# Designing a minibinder for an ankyrin repeat protein

The target is an ankyrin repeat protein from Poales.

Target sequence: MQLAVIWNMLDVVKVLLEHDPSLGYLVSSKTNAPLLVSAAYRGNVEVAQEILNHCPDAPICNPDGWTMLHEAVFSRQEEFVDYILRTRYLHKLINMRDKDGDTALHIAVLKCDAKMVCALLAQKATNLTVANNKGALPENMLTCNTEQAKTLNWV

Starting binder: MRRRRRREQQEMVELVFELILEAKEAYRDGSEEEKIELRRELFEDVKEGKDPRFIRRKLRRRIRRYRRRRR

Backbone model:
Amino acid sequence: MQLAVIWNMLDVVKVLLEHDPSLGYLVSSKTNAPLLVSAAYRGNVEVAQEILNHCPDAPICNPDGWTMLHEAVFSRQEEFVDYILRTRYLHKLINMRDKDGDTALHIAVLKCDAKMVCALLAQKATNLTVANNKGALPENMLTCNTEQAKTLNWV
Amino acid sequence: MRRRRRREQQEMVELVFELILEAKEAYRDGSEEEKIELRRELFEDVKEGKDPRFIRRKLRRRIRRYRRRRR
Repeated sequence: MQLAVIWNMLDVVKVLLEHDPSLGYLVSSKTNAPLLVSAAYRGNVEVAQEILNHCPDAPICNPDGWTMLHEAVFSRQEEFVDYILRTRYLHKLINMRDKDGDTALHIAVLKCDAKMVCALLAQKATNLTVANNKGALPENMLTCNTEQAKTLNWV
Repeated sequence: MRRRRRREQQEMVELVFELILEAKEAYRDGSEEEKIELRRELFEDVKEGKDPRFIRRKLRRRIRRYRRRRR
């Protein structure tokens, strides 16, 4: 199952879930990542849709709160982010915080990904005022607690 | 020097936050459709990699036109 998700084997994923729906709840033994986070890592949108069709309550995040949206943003998977943002019942992900208190928007700013920042900010639900565990707002990720932040403070 | 493209992306990210906050303030009484259209134009220009100065000038011109019509 895990390899089928990573390698975008949609027909295999369909057959496996039709035979045994419990496979939608598998977690990687190496990374503790649920299948949806692995799909987000690879940008495998149709595989994620198939998993959620069979298993609507499939895990959406790692144990540390790293969601499939955090992963898609971090891995620069634009199509996967767009899929989440156009799918209304997934909008709960938009402002979810990981173990460091970071939202997906914090991650997009930290990575200096202007396209990803625009995609997230296009959503009405996106909260610009969520502070992470260090008290940083998303816009502060360029100037706060990073090597990039220290470099920028020279100017 | 090694991070020149990264600095350009960083400037664009800073610009996007600046312009979104400016537009939000100016269009507080605007319709939802006007707000969506404004954001769409901004984000399309960013996706196309247009010059940050051009993007700033274009949005500010649109905000000025909106304020005049309101009077």

All structures and outcomes here are computed predictions, and real binding may differ.

## 1. Variant Q9N

Predicted binding after Q9N is on par with that of the starting design, which is kept. In the binder's first helix, Gln9 rests against target Cys112 and hydrogen-bonds to the backbone of target Ala114. The shorter asparagine keeps only the Cys112 contact, so that bond appears dispensable.

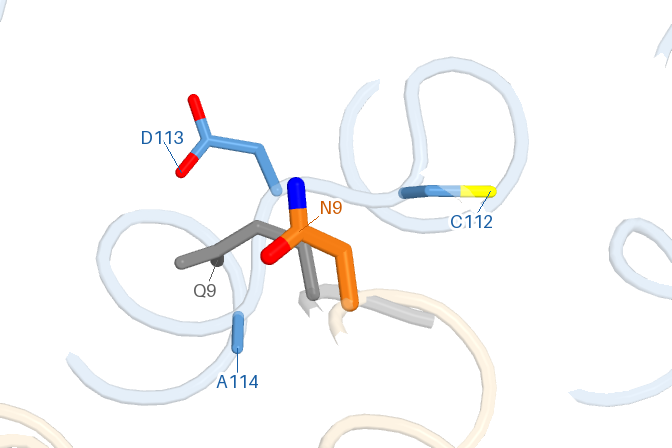
Q9N, with the old side chain gray, the new one orange, and target Cys112, Asp113 and Ala114 blue. Here and below, any dashes link polar atoms that lie close in one sampled model; the text counts only contacts that most of the models share.

## 2. Variant V13Y

With V13Y, the modelled interface binds worse, so the starting design stays. Binder Val13, on the first helix, nestles among target Val109, Cys112, Ala114, Val117 and Leu142. With tyrosine the binder cannot be placed reliably, probably because the ring is too bulky for this hydrophobic pocket.

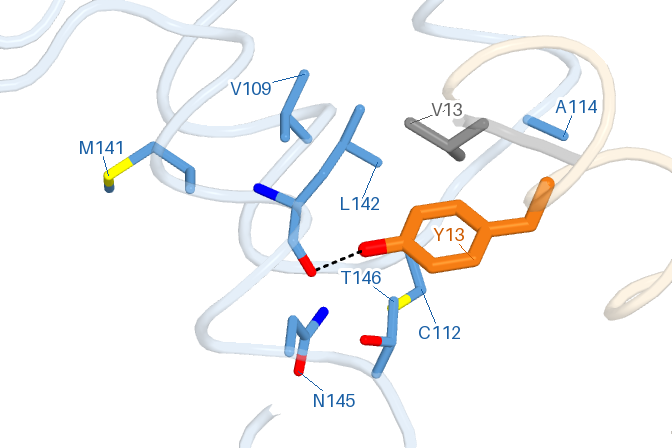
V13Y among target residues including Val109, Cys112, Ala114 and Leu142.

## 3. Variant F43P

For F43P, binding is expected to hold, and the replacement is not adopted. On the binder's second helix, Phe43 covers target Cys118, Leu121 and Ala122, whereas proline reaches only Cys118. New contacts may compensate: binder Val16 meets target Val117, binder Ile20 meets target Leu121, and binder Lys24 hydrogen-bonds to that leucine's backbone.

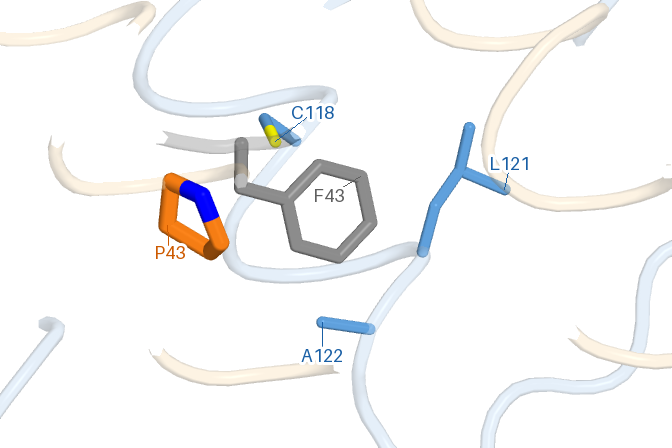
F43P beside target Cys118, Leu121 and Ala122.

## 4. Variant Q9M, F43V, V46K

The Q9M, F43V, V46K variant is predicted to engage the target less strongly than the starting design and is dropped. No dependable binding geometry emerges. Lysine puts a charge where binder Val46 touches nonpolar target Ala114 and Cys118, a plausible cost, though the other replacements also alter contact residues.

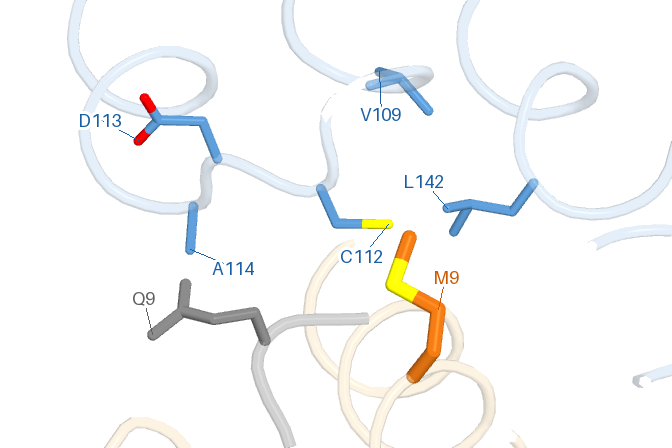
Q9M laid onto the earlier design's pose, near target Val109, Cys112, Ala114 and Leu142.

## 5. Variant R7Q, Q9L, K47E

Computed binding after R7Q, Q9L and K47E is worse than that of the starting design, which stays. The variant's placement is uncertain. Leucine cannot form the side-chain hydrogen bond of binder Gln9, and K47E reverses a charge that grazes target Lys115. Either could matter.

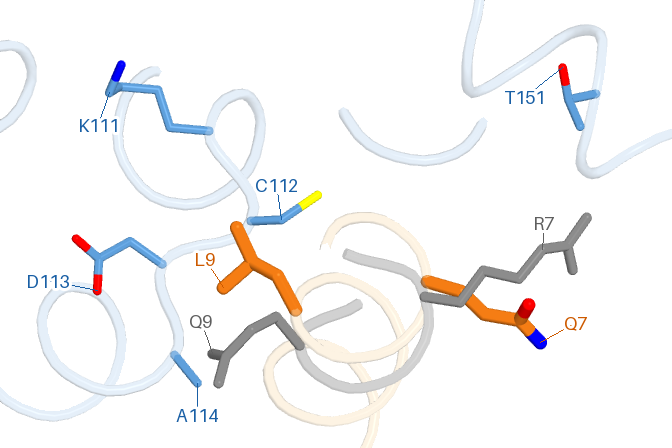
Q9L and R7Q laid onto the earlier design's pose, with target Lys111, Cys112, Ala114 and Thr151.

## 6. Variant R7Q

With R7Q alone, the modelled interface binds about the same, and the replacement is left out. Neither side chain holds a lasting contact with the target, while binder Phe43 trades target Leu121 for Ala119. The previous variant's loss therefore probably involves Q9L or K47E.

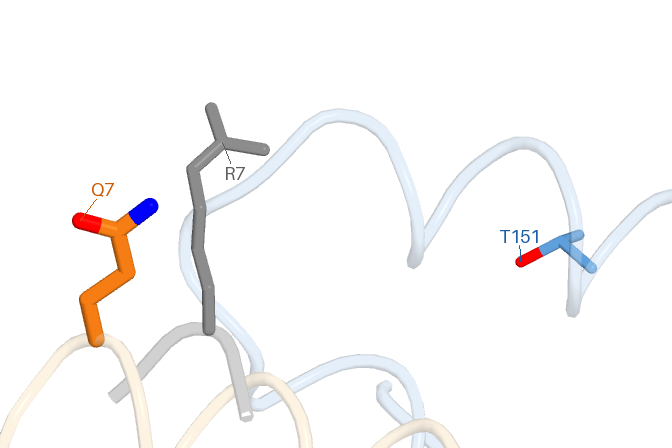
R7Q with target Thr151.

## 7. Variant F17L, F43I, V46Y

For F17L, F43I and V46Y, binding is expected to fall, and none is kept. Binder Phe17 spreads across target Leu105, Val109, Val117, Leu121 and Glu139, but the variant finds no convincing fit. Shrinking both phenylalanines while enlarging binder Val46 may spoil the match between the surfaces.

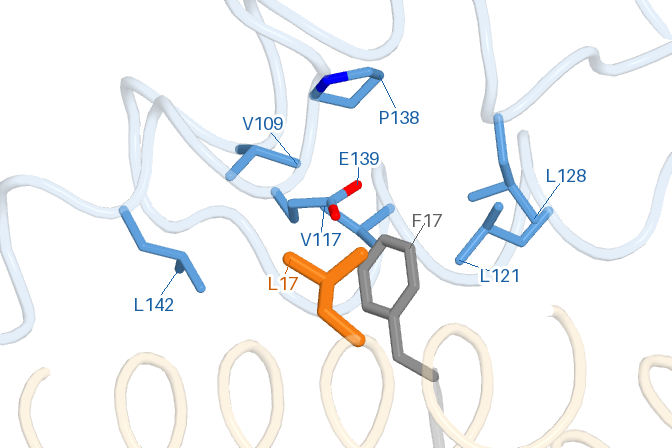
F17L facing target residues including Val109, Val117, Leu121 and Glu139.

## 8. Variant V13I

The V13I variant is predicted to engage the target far more strongly than the starting design and becomes the best design so far. Like valine, binder Ile13 touches target Val109, Cys112, Ala114, Val117 and Leu142, and binder Arg6 now also reaches Cys112. One extra carbon probably fills the pocket more snugly without tyrosine's bulk.

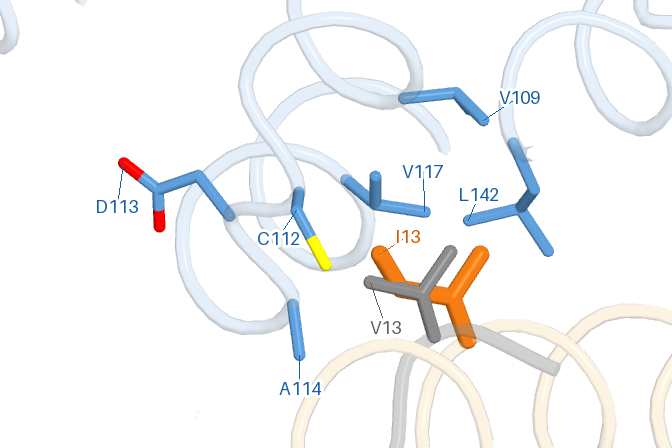
V13I among target Val109, Cys112, Ala114, Val117 and Leu142.

## 9. Variant I13A, E14R, E32I

Predicted binding after I13A, E14R and E32I is far worse than that of the best design so far, and all are discarded. No reliable complex is found. Alanine would leave the pocket around binder Ile13 underfilled, a likely cause, although binder Glu14 also lies against target Leu142 and binder Glu32 brushes target Lys124.

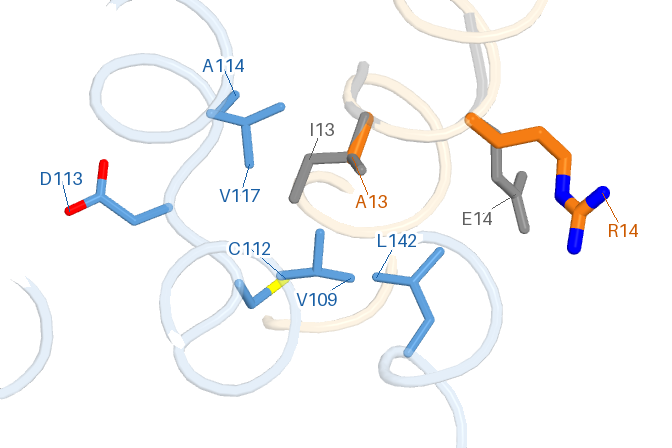
I13A and E14R laid onto the earlier design's pose, near target Val109, Cys112, Val117 and Leu142.

## 10. Variant Q9N, F43L, R71Q

With Q9N, F43L and R71Q, the modelled interface binds better, and all three carry forward. Binder Asn9 touches target Cys112 and Ala114, and its hydrogen bond goes to the backbone of Cys112 instead of Ala114. Binder Leu43 keeps phenylalanine's partners, and the terminal Gln71 has none. Binder Phe17 gains target Leu128 and Pro138, while binder Val16 and Val46 lose target Cys118. No single replacement can be credited.

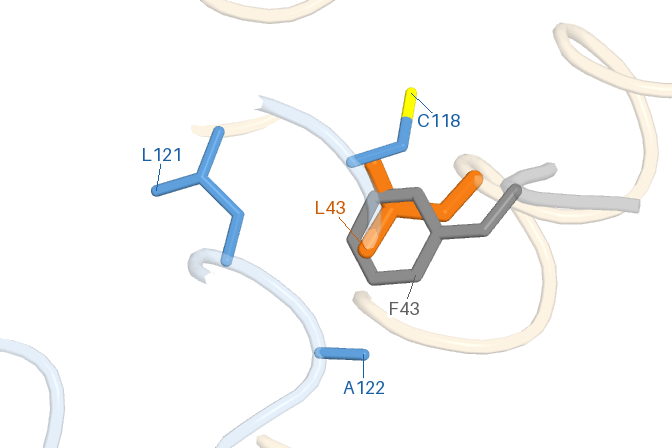
F43L beside target Cys118, Leu121 and Ala122.

## 11. Variant Q10F

For Q10F, binding is expected to hold, so the binder retains Gln10. Both side chains reach from the first helix to target Leu142, and the aromatic ring apparently adds little.

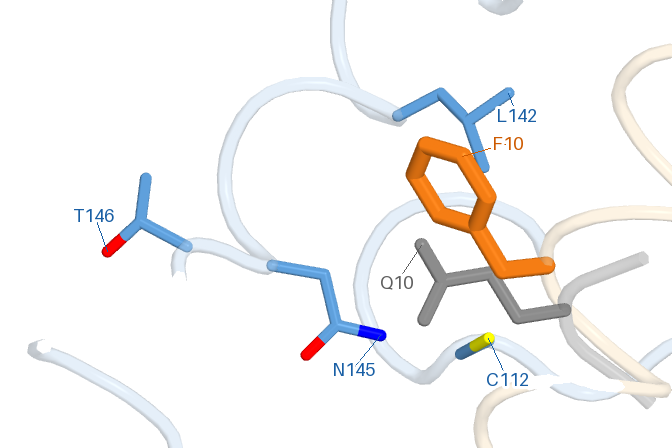
Q10F with target Cys112, Leu142, Asn145 and Thr146.

## 12. Variant Q10N

The Q10N variant is predicted to engage the target far less strongly than the best design so far and is dropped. Asparagine, one carbon shorter than glutamine, only skims target Cys112 and Leu142. Since phenylalanine is tolerated, reach seems to matter more here than the amide group.

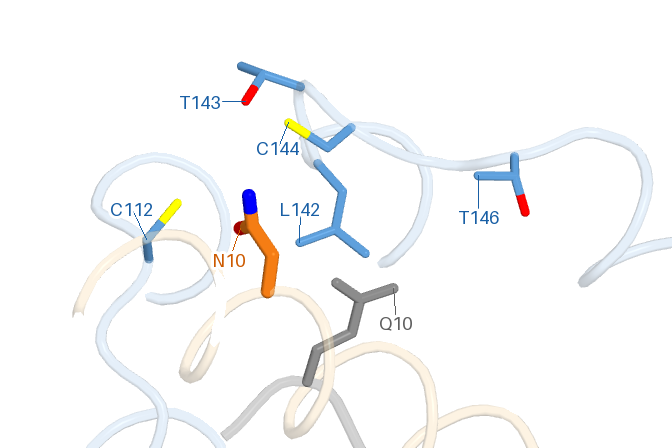
Q10N near target residues including Cys112, Leu142 and Thr143.

## 13. Variant R3E, L21K, K24E

Computed binding after R3E, L21K and K24E is better than that of the best design so far, and this first-helix trio is adopted. Where binder Leu21 only grazes target Leu128 and Glu139, lysine lies against Glu139 and forms a salt bridge. Binder Glu3 and Glu24 make no stable contact, so the bridge is a plausible explanation, though it is not isolated.

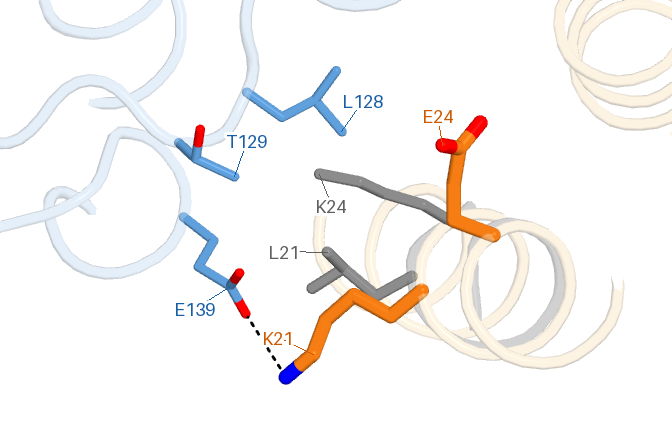
L21K and K24E with target Leu128, Thr129 and Glu139.

## 14. Variant F17M, I20L, E33P

With F17M, I20L and E33P, the modelled interface binds far worse, and the variant is discarded. Binder Met17 gains target Leu105 but loses the ring's contacts with target Val109, Val117 and Pro138. Binder Leu20 keeps target Leu121 but loses Leu128. Thinner hydrophobic packing may be responsible, and proline could also disturb the second helix, where binder Arg40 lets go of target Ala122.

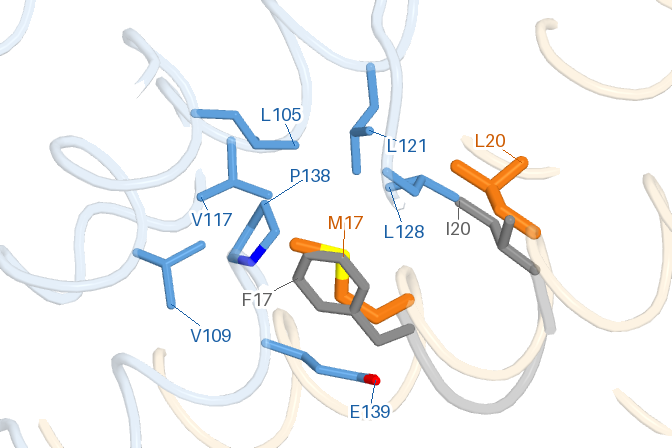
F17M and I20L facing target residues including Leu105, Val109, Leu121 and Leu128.

## 15. Variant N9M, R39K, R40V

For N9M, R39K and R40V, binding is expected to fall, and none is kept. Binder Asn9, Arg39 and Arg40 hydrogen-bond to the target backbone at Cys112, Leu121 and Ala122, respectively. Their replacements make only glancing contact, suggesting that these polar anchors matter as a group.

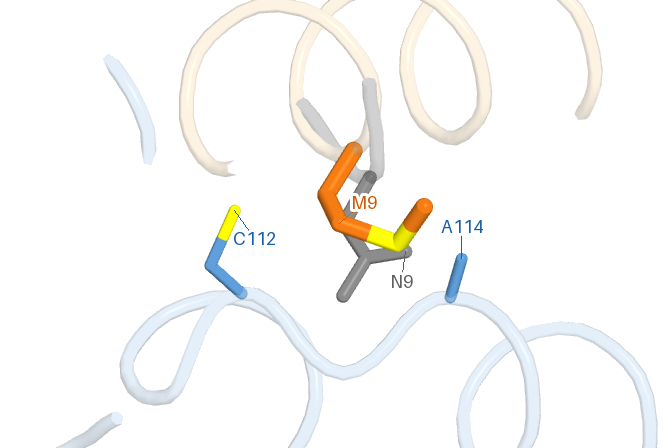
N9M beside target Cys112 and Ala114.

## 16. Variant K35E

The K35E variant is predicted to engage the target more strongly than the best design so far and takes its place. On the second helix, binder Lys35 has no lasting target partner, whereas glutamate rests against target Lys124 and forms a salt bridge. The charge reversal probably turns repulsion from this loop lysine into attraction.

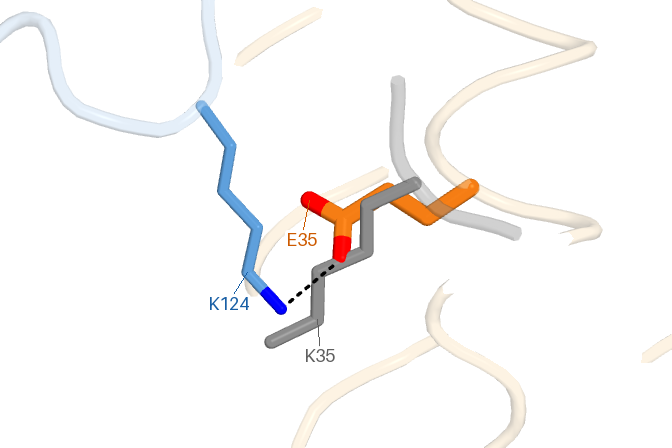
K35E with target Lys124, the old binder laid onto the new pose.

## 17. Variant R2P, Q10F, E41A

Predicted binding after R2P, Q10F and E41A is on par with that of the best design so far, which stays. Binder positions 2 and 41 form no persistent target contact before or after. Binder Phe10 keeps target Leu142 and adds Cys112, again without evident benefit.

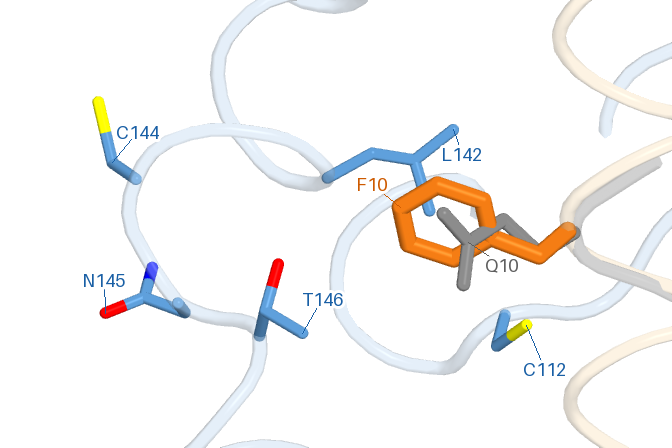
Q10F near target residues including Cys112, Leu142 and Cys144.

## 18. Variant K21S, E32P, E35Q

With K21S, E32P and E35Q, the modelled interface binds worse, and the variant is dropped. Neutral binder Ser21 and Gln35 lose the salt bridges to target Glu139 and Lys124, while binder Pro32, like glutamate, only brushes Lys124. A new bridge from binder Glu33 to that lysine apparently cannot make up the loss.

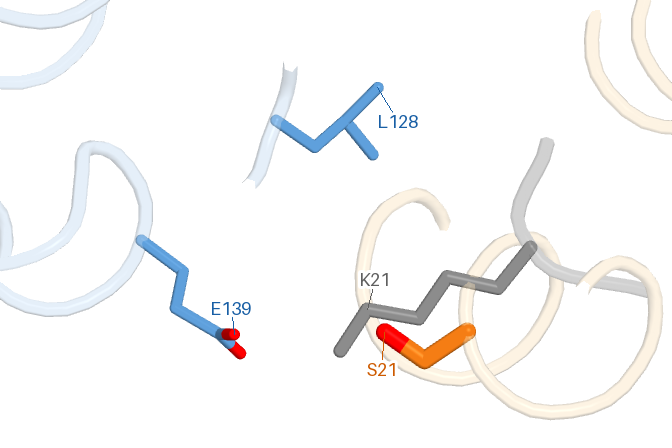
K21S with target Leu128 and Glu139.

## The best design and what the target wants

Variant 16 is the best overall. It carries R3E, Q9N, V13I, L21K, K24E, K35E, F43L and R71Q, and is predicted to bind far better than the starting design, with a confidently modelled interface.

Final binder: MRERRRRENQEMIELVFELIKEAEEAYRDGSEEEEIELRRELLEDVKEGKDPRFIRRKLRRRIRRYRRRRQ

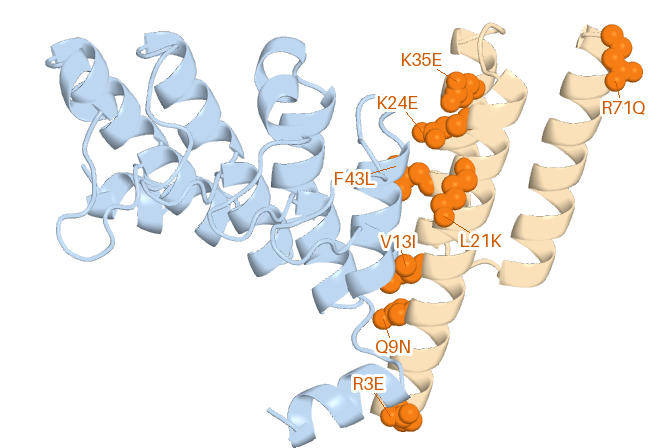
The final complex, with the target pale blue, the binder pale orange and side chains that differ from the start as orange spheres.

The predictions favor a closely fitted hydrophobic core on the binder's first helix. Position 13 does best with isoleucine, against target Cys112, Ala114, Val117 and Leu142. Binder Phe17 and Ile20 cover the patch around target Leu121 and Leu128, and binder position 10 needs enough length to reach target Leu142. Binder position 43 is more tolerant, with leucine sitting against target Cys118 and Ala122.

Around this core, the predictions favor complementary charges: binder Glu35, Lys21 and Lys47 pair with target Lys124, Glu139 and Asp82, respectively, though only the Glu35 gain is isolated. Binder Asn9 and Arg39 add hydrogen bonds to the target backbone.

The clearest things to avoid in the binder are tyrosine at 13 and asparagine at 10. Combined variants also argue, less directly, against alanine at 13, removing the ring at 17, nonpolar residues at 9, and giving up the salt bridges.